Biochemist: A phenylalanine in a loop marks this site on a MoaD/ThiS family protein, and our binder is a nanobody.

Target: MRVRFFFFLKEAAGTDEVLIPAGSAPCLRALVQVLQDRFGERLARQIVTEDGEIRRDINILVNGRNVQFLEGADTKLDDDDTISFLSPVAGG

Starting nanobody: QVQLQESGGGLVQAGGSLRLSCAVSGITFSLYWMYWYRQAPGKQRELVAIIADDGEIMYADSAKGRFTISRDNTKNTVYLQMDNLKPEDTAVYYCNAERGGVDYWGQGTQVTVSS

The predicted pose of the binder on its target:
């Protein structure tokens, strides 16, 4: 699956894109854990709270569809999906 | 009272153009990120375009090269110029204003593209 980082999250990840191996993340919750393990605390602080919940001030899209309109962290992912993580600039 | 009011939708022939507007009141518009989403009948709402408070823009793949998002902070309005329209662009188009995890939605405007 393809993961894209936009705006401030590009800096936190050190890249604008990464490929995640097939079968690594069956849902968004699992993908977030894979990304934390790969990119460490710089990215994790921008995506999850101290309690491990996905932060409310970022947007996550699965094939252009915001997960707030899907199943949130339990949204199922396919190996050919594109997942986009968006964190606004300090403006907002 | 926060209000987002979309306008500019309608019926258009394939290959035609429409310009959507979303007039915003009740917030400090210049501080908000503005989004256009669309939803066809029986489908999930999908992103079309984003314009950040500083003017940075992102387009969904379906919109690249055909749609243009812009904002006018003096009129508290975000726009979506839609060119070379196709029947698959038929949907209700929604504007969305977001800051810090709090968001506001318009009621939507219908766009219908006939073949």
């Amino acid at each position: 699956m393809r993961v894209r980082f936009f705006f401030f999250l590009k800096e936190a990840a050190g890249t604008d894109e990464v490929l995640i191996p097939a079968g690594s993340a069956p849902c968004l919750r699992a993908l977030v854990q894979v990304l934390q393990d790969r990119f460490g605390e710089r990215l994790a602080r921008q995506i999850v709270t101290e309690d491990g919940e996905i932060r409310r001030d970022i947007n996550i899209l699965v094939n252009g569809r915001n997960v707030q309109f899907l199943e949130g962290a339990d949204t199922k992912l396919d190996d050919d999906d594109t997942i986009s993580f968006l964190s606004p600039v300090a403006g907002g | 009272q926060v209000q987002l009011q979309e306008s500019g939708g309608g019926l258009v022939q394939a290959g035609g153009s429409l310009r959507l507007s979303c007039a915003v009141s009740g917030i400090t518009f210049s501080l908000y990120w503005m989004y256009w989403y669309r939803q066809a009948p029986g489908k999930q709402r999908e992103l079309v375009a984003i314009i950040a408070d500083d003017g940075e823009i992102m387009y969904a793949d379906s919109a690249k090269g055909r749609f243009t998002i812009s904002r006018d902070n003096t009129k508290n309005t975000v726009y979506l110029q839609m060119d070379n329209l196709k029947p698959e662009d038929t949907a209700v188009y929604y504007c969305n204003a977001e800051r810090g995890g709090v968001d506001y939605w318009g009621q939507g405007t219908q766009v219908t593209v006939s073949s």

How do they meet?

Structural biologist: Every structure and binding outcome here is predicted, not measured. Numbering is sequential, with no antibody scheme. The binder's Trp33, Glu56 and Met58 surround that target residue, Phe7, while its framework residues Tyr37, Arg45 and Trp105 cover target Phe69.

Biochemist: Take the binder edits Ile57 to Pro in CDR2, and Glu98 to Gln and Asp103 to His in CDR3. Ile57 has no lasting contact, Glu98 hydrogen-bonds to target Asn59, and Asp103 grazes target Gln68. Is this mutant a stronger binder?

Structural biologist: Yes, it is predicted to be stronger, and becomes the reference, the design we edit and compare against. Gln98 keeps the bond, His103 grazes target Asn59 and Gln68, and Pro57 stays clear. Binder Met58 gains target Leu86. Removing negative charge near target Asp57 may help, but no edit is isolated.

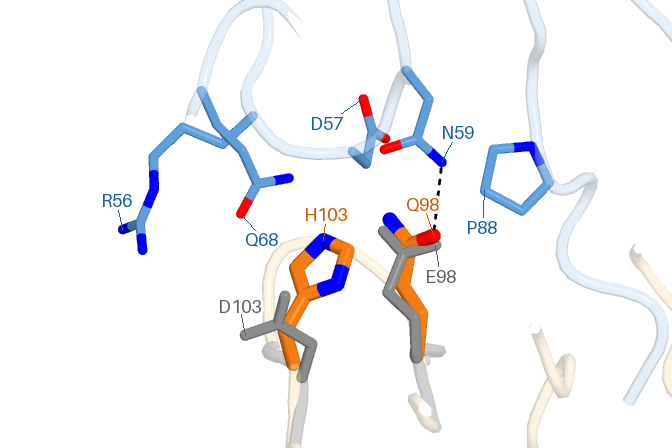
Glu98 to Gln and Asp103 to His near target Asp57, Asn59 and Gln68, with old side chains gray, new ones orange and target residues blue. Only one of the repeated predictions is pictured each time, with dashes for its possible hydrogen bonds; the description keeps to bonds found in a majority of the models.

Biochemist: Trp33, in CDR1, rests on target Phe7, Pro88 and Val89. Is binding preserved with Trp33 to Ile?

Structural biologist: No, predicted binding is greatly reduced. No reliable pose emerges, so I can only infer that isoleucine cannot replace the broad ring.

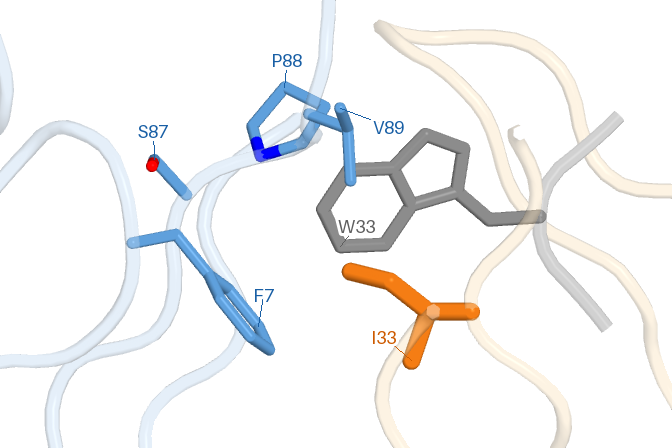
Trp33 to Ile near target Phe7, Pro88 and Val89.

Biochemist: Gly101, in CDR3, skims target Arg56 and Asp57. In which direction does Gly101 to Thr push binding?

Structural biologist: Upward, in the model, making this the reference. Threonine settles against both loop residues, probably supplying surface that glycine lacks.

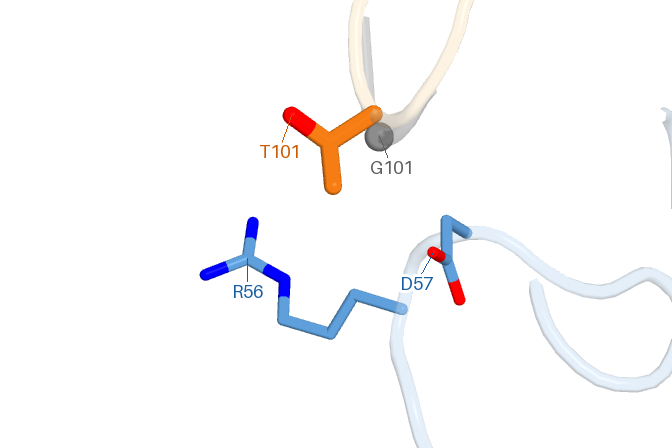
Gly101 to Thr beside target Arg56 and Asp57.

Biochemist: CDR1's Tyr35 hydrogen-bonds to target Asn59, and CDR2's Ile50 contacts target Phe7 and Leu86. What happens if we go with Tyr35 to Gly and Ile50 to Trp?

Structural biologist: Predicted binding gets much weaker. Gly35 loses contact, Trp50 meets target Asn59, Leu86 and Pro88, and binder Gln98 loses a hydrogen bond to target Asp57's backbone. Tryptophan may crowd the interface, or glycine may loosen the binder.

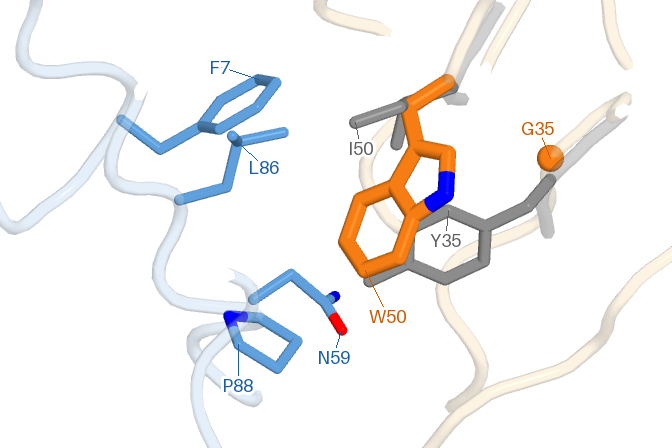
Tyr35 to Gly and Ile50 to Trp near target Phe7, Asn59 and Leu86.

Biochemist: Is Ile50 to Thr, at that same Phe7 and Leu86 patch, expected to enhance or reduce affinity?

Structural biologist: It is expected to enhance it, and joins the reference. Thr50 retains only target Phe7. A smaller residue may fit more comfortably, though the contacts don't explain the gain.

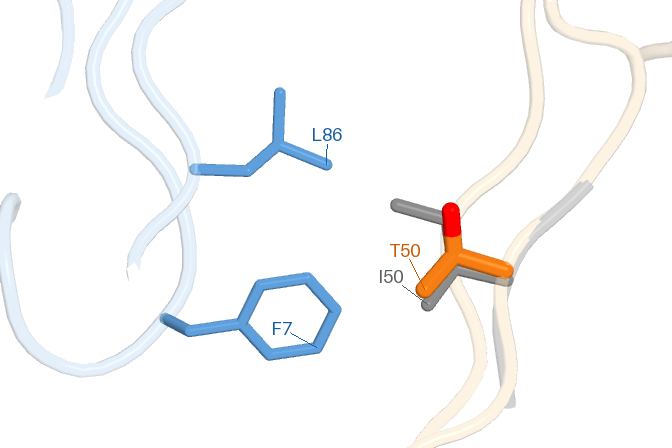
Ile50 to Thr beside target Phe7 and Leu86.

Biochemist: Tyr35 and Gln98 bond to target Asn59. Gln98 also bonds to target Asp57, which CDR3's Gly100 brushes. What happens with Tyr35 to Trp, Gln98 to Thr and Gly100 to Met?

Structural biologist: Predicted binding falls sharply, with no dependable pose to inspect. Added bulk or lost hydrogen bonds could be responsible.

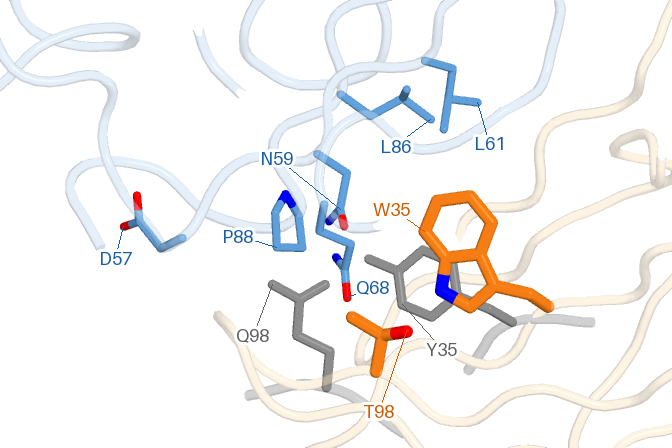
Tyr35 to Trp and Gln98 to Thr near target Asp57 and Asn59.

Biochemist: Tyr35 has that bond to target Asn59, while CDR2's Asp53 makes no consistent contact. Do Tyr35 to Ser and Asp53 to Met make a stronger binder?

Structural biologist: Yes, stronger by prediction, and both enter the reference. Ser35 loses contact and Met53 grazes target Val89. Binder Trp33 trades target Phe7 for Asn59 and Leu86, binder Ala52 picks up Phe7, and Gln98 loses its bond to target Asp57. Serine may give Trp33 room to resettle, but either edit could contribute.

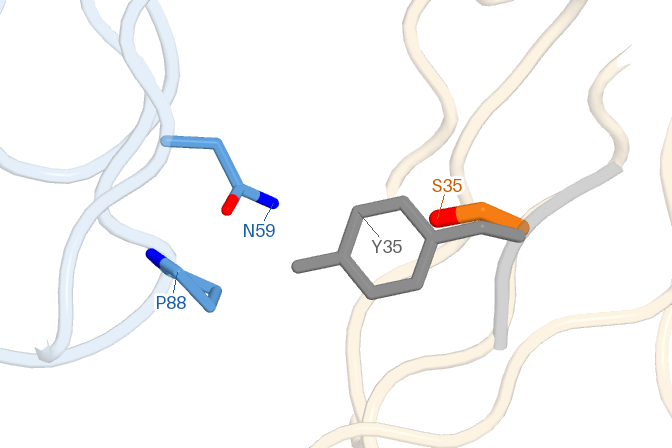
Tyr35 to Ser near target Asn59 and Pro88.

Biochemist: CDR2's Glu56 contacts target Phe7 and forms a salt bridge with target Lys10. Gly100 skims target Arg56 and Asp57, where Thr101 rests. Is binding preserved with Glu56 to Ser, Gly100 to Gln and Thr101 to Asn?

Structural biologist: No, modelled binding is reduced. Ser56 only brushes Phe7, Gln100 remains peripheral, and Asn101 keeps just Arg56. The lost salt bridge is one plausible cause.

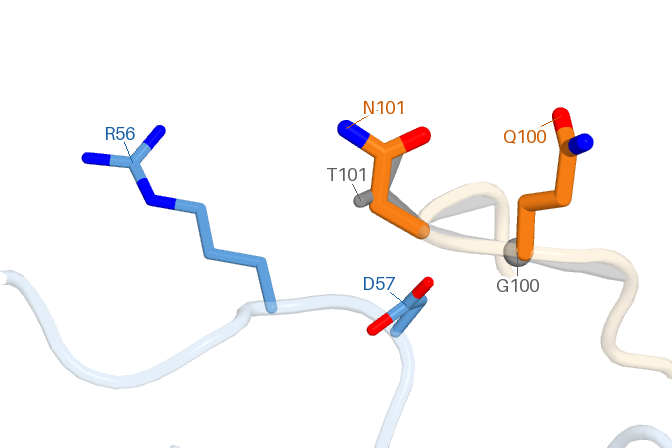
Gly100 to Gln and Thr101 to Asn beside target Arg56 and Asp57.

Biochemist: CDR2's Met58 lies against target Phe6, Phe7 and Leu86. Which way does Met58 to Tyr push binding?

Structural biologist: Downward, in the prediction. Tyrosine keeps those partners and adds target Leu61, but binder Thr50 loses Phe7. Flexible methionine may suit this hydrophobic patch better than a rigid ring.

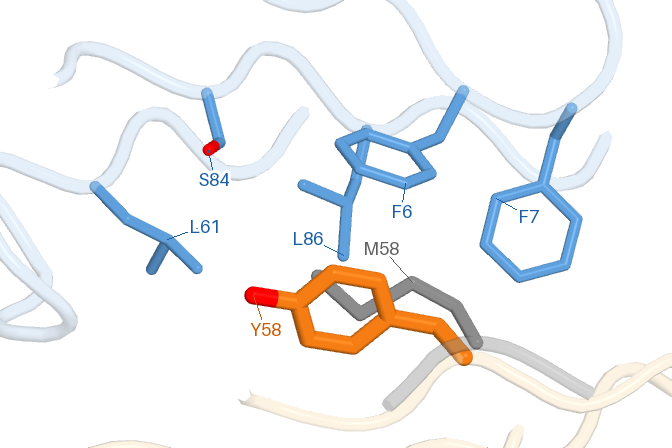
Met58 to Tyr among target Phe6, Phe7, Leu61 and Leu86.

Biochemist: Trp33 now covers target Asn59, Leu86 and Pro88. What if we go with Trp33 to Phe?

Structural biologist: Computed binding gets weaker. Phe33 meets target Phe7, Pro88 and Val89, and binder Gln98 gains Pro88. The smaller ring apparently cannot span to Asn59 and Leu86.

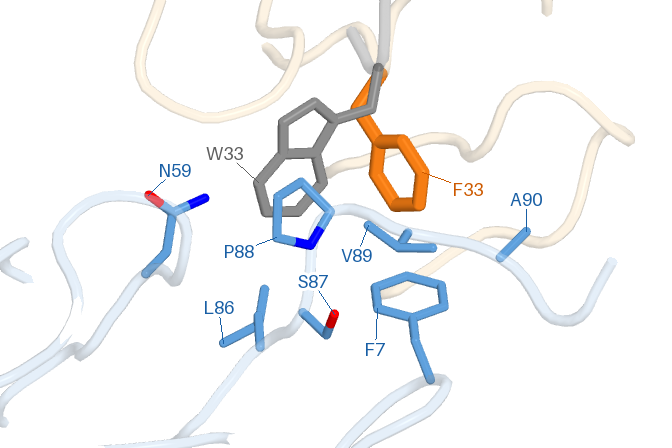
Trp33 to Phe near target Phe7, Asn59, Leu86 and Pro88.

Biochemist: Consider Trp33 to Val at that patch, Glu56 to His by target Phe7 and Lys10, and Thr101 to Met against target Arg56 and Asp57. Enhancing or reducing?

Structural biologist: Expected to be strongly reducing. Val33 holds only target Pro88, His56 keeps Phe7 without the salt bridge, and Met101 keeps both partners. Losing the ring and the charge probably hurts.

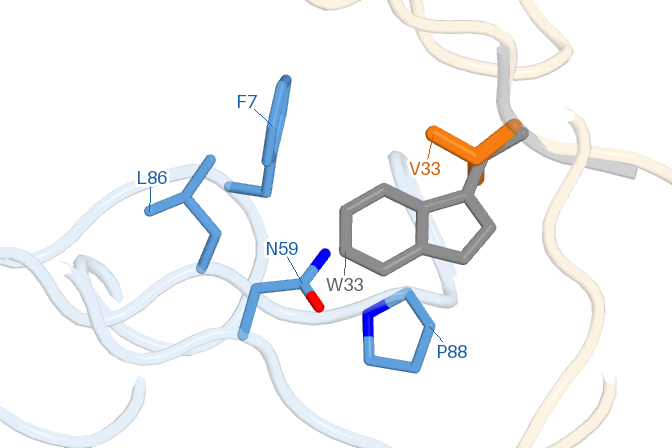
Trp33 to Val near target Asn59, Leu86 and Pro88.

Biochemist: Trp33 and Gln98 both engage target Asn59. What happens with Trp33 to Asn and Gln98 to Asn?

Structural biologist: Predicted binding drops steeply. Asn33 contacts only target Val89, while Asn98 grazes Val89 and Asn59 without the hydrogen bond. Both replacements may be too small.

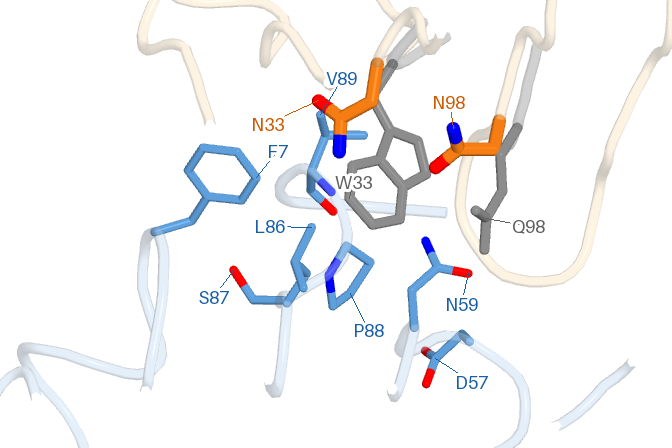
Trp33 to Asn and Gln98 to Asn near target Asn59, Pro88 and Val89.

Biochemist: Thr101 sits against target Arg56 and Asp57, and His103 brushes target Asn59 and Gln68. Do Thr101 to Gly and His103 to Asp strengthen binding?

Structural biologist: No, it is predicted to weaken. Gly101 merely skims its partners, and Asp103 grazes only Gln68. That fits threonine's earlier advantage, though the share of position 103 is unclear.

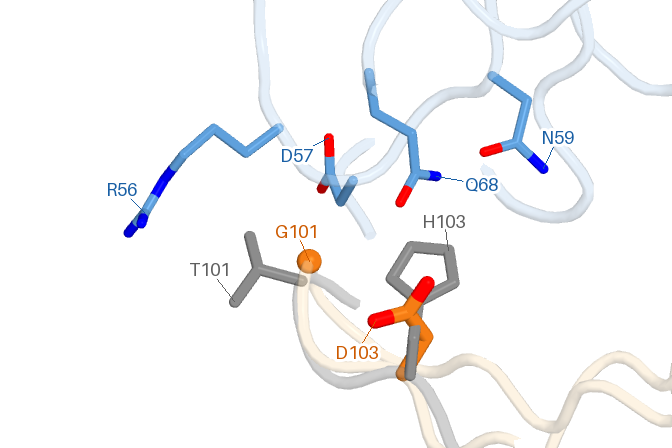
Thr101 to Gly and His103 to Asp near target Arg56, Asp57 and Gln68.

Biochemist: Met53 grazes target Val89, while Gly100 and Thr101 face target Arg56 and Asp57. Is binding preserved with Met53 to Ala, Gly100 to Asp and Thr101 to Asn?

Structural biologist: No, modelled binding is much reduced. Ala53 loses contact, Asn101 keeps both partners, and Asp100 brushes them and Val89. Repulsion between Asp100 and target Asp57 may contribute.

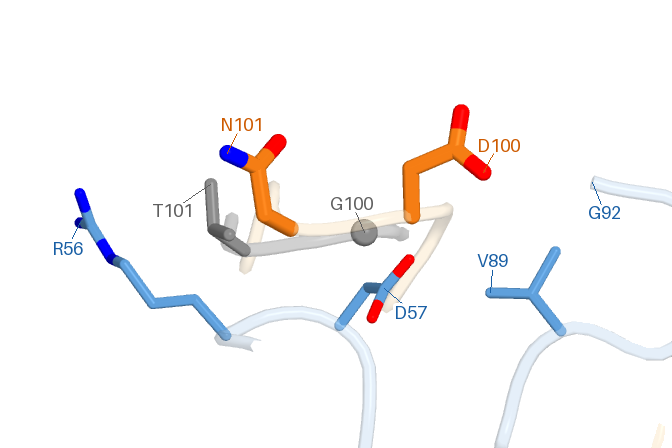
Gly100 to Asp and Thr101 to Asn near target Arg56, Asp57 and Val89.

Biochemist: Take Thr101 to Ile on that same target loop, with His103 to Met at the edge of target Asn59 and Gln68. Which way does binding move?

Structural biologist: Downward, by prediction. Ile101 keeps target Arg56 and Asp57, and Met103 leans on Gln68, so the contacts don't explain it. Hydrophobic side chains may suit this polar surface poorly.

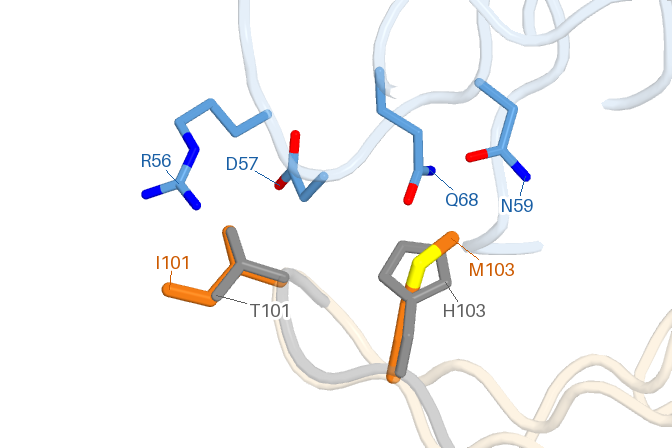
Thr101 to Ile and His103 to Met near target Arg56, Asp57 and Gln68.

Biochemist: What if we pair Gln98 to Asn, at the bond to target Asn59, with Thr101 to Tyr, against target Arg56 and Asp57?

Structural biologist: Computed binding gets far weaker. Those contacts survive, but binder Trp33 exchanges target Asn59 for Phe7, and binder Met58 loses target Leu86. A shorter amide or a bulky ring may shift the binder.

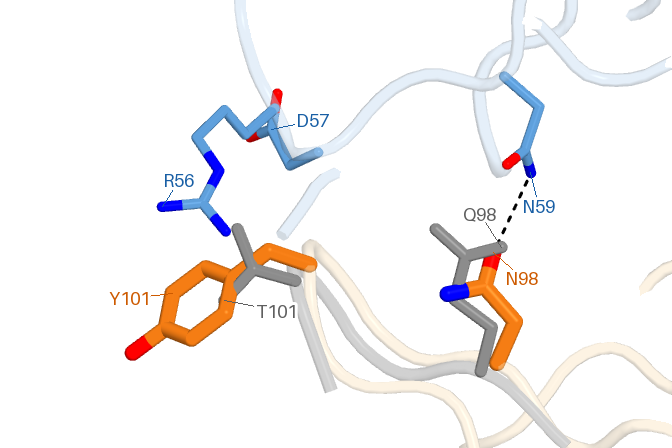
Gln98 to Asn and Thr101 to Tyr near target Arg56, Asp57 and Asn59.

Biochemist: What happens with Thr101 to Ser alone, against the same target pair?

Structural biologist: Predicted binding stays about level, and the reference stands. Ser101 rests on target Arg56 only, and binder Trp33 regains target Phe7. A small hydroxyl side chain seems sufficient.

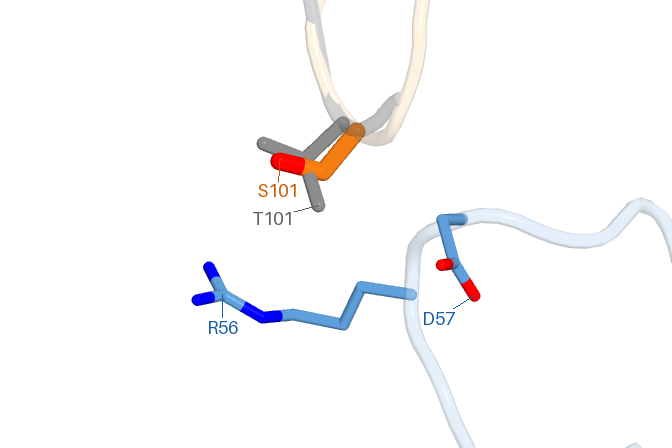
Thr101 to Ser beside target Arg56 and Asp57.

Biochemist: Which design comes out best?

Structural biologist: The one carrying Tyr35 to Ser, Ile50 to Thr, Asp53 to Met, Ile57 to Pro, Glu98 to Gln, Gly101 to Thr and Asp103 to His. It is predicted to bind far better than the start, with a confidently modelled interface.

Final nanobody: QVQLQESGGGLVQAGGSLRLSCAVSGITFSLYWMSWYRQAPGKQRELVATIAMDGEPMYADSAKGRFTISRDNTKNTVYLQMDNLKPEDTAVYYCNAQRGTVHYWGQGTQVTVSS

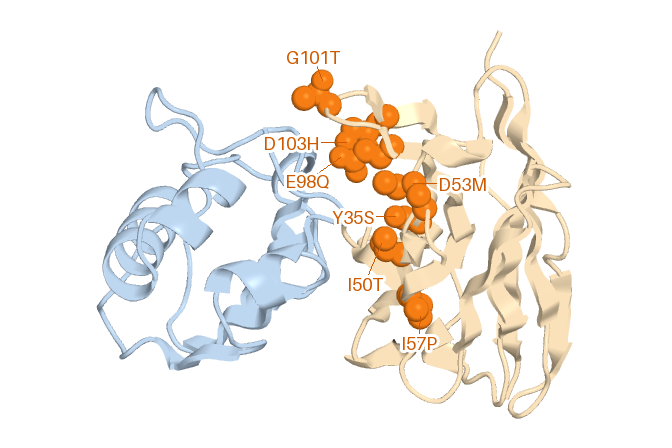
The final complex, with target pale blue, binder pale orange and side chains that differ from the start as orange spheres.

Biochemist: So what does this target want from a binder?

Structural biologist: The predictions favor tryptophan at binder position 33, over target Asn59, Leu86 and Pro88. Around target Phe7, they favor the binder's flexible Met58, compact Thr50 and acidic Glu56, which pairs with target Lys10. In CDR3, they favor threonine or serine at 101 against target Arg56, and Gln98 bonding to target Asn59. Support for Glu56, Gln98 and the small Ser35 comes only from combined edits.

The unedited framework also carries the interface: Tyr37, Arg45 and Trp105 cover target Phe69, Leu47 makes a backbone bond with target Gly64, and Asp61 pairs with target Arg4.

The predictions argue against shrinking Trp33, tyrosine at 58 and glycine at 101. Less certainly, they discourage bulk at 35, 50 or 101 and added negative charge in CDR3.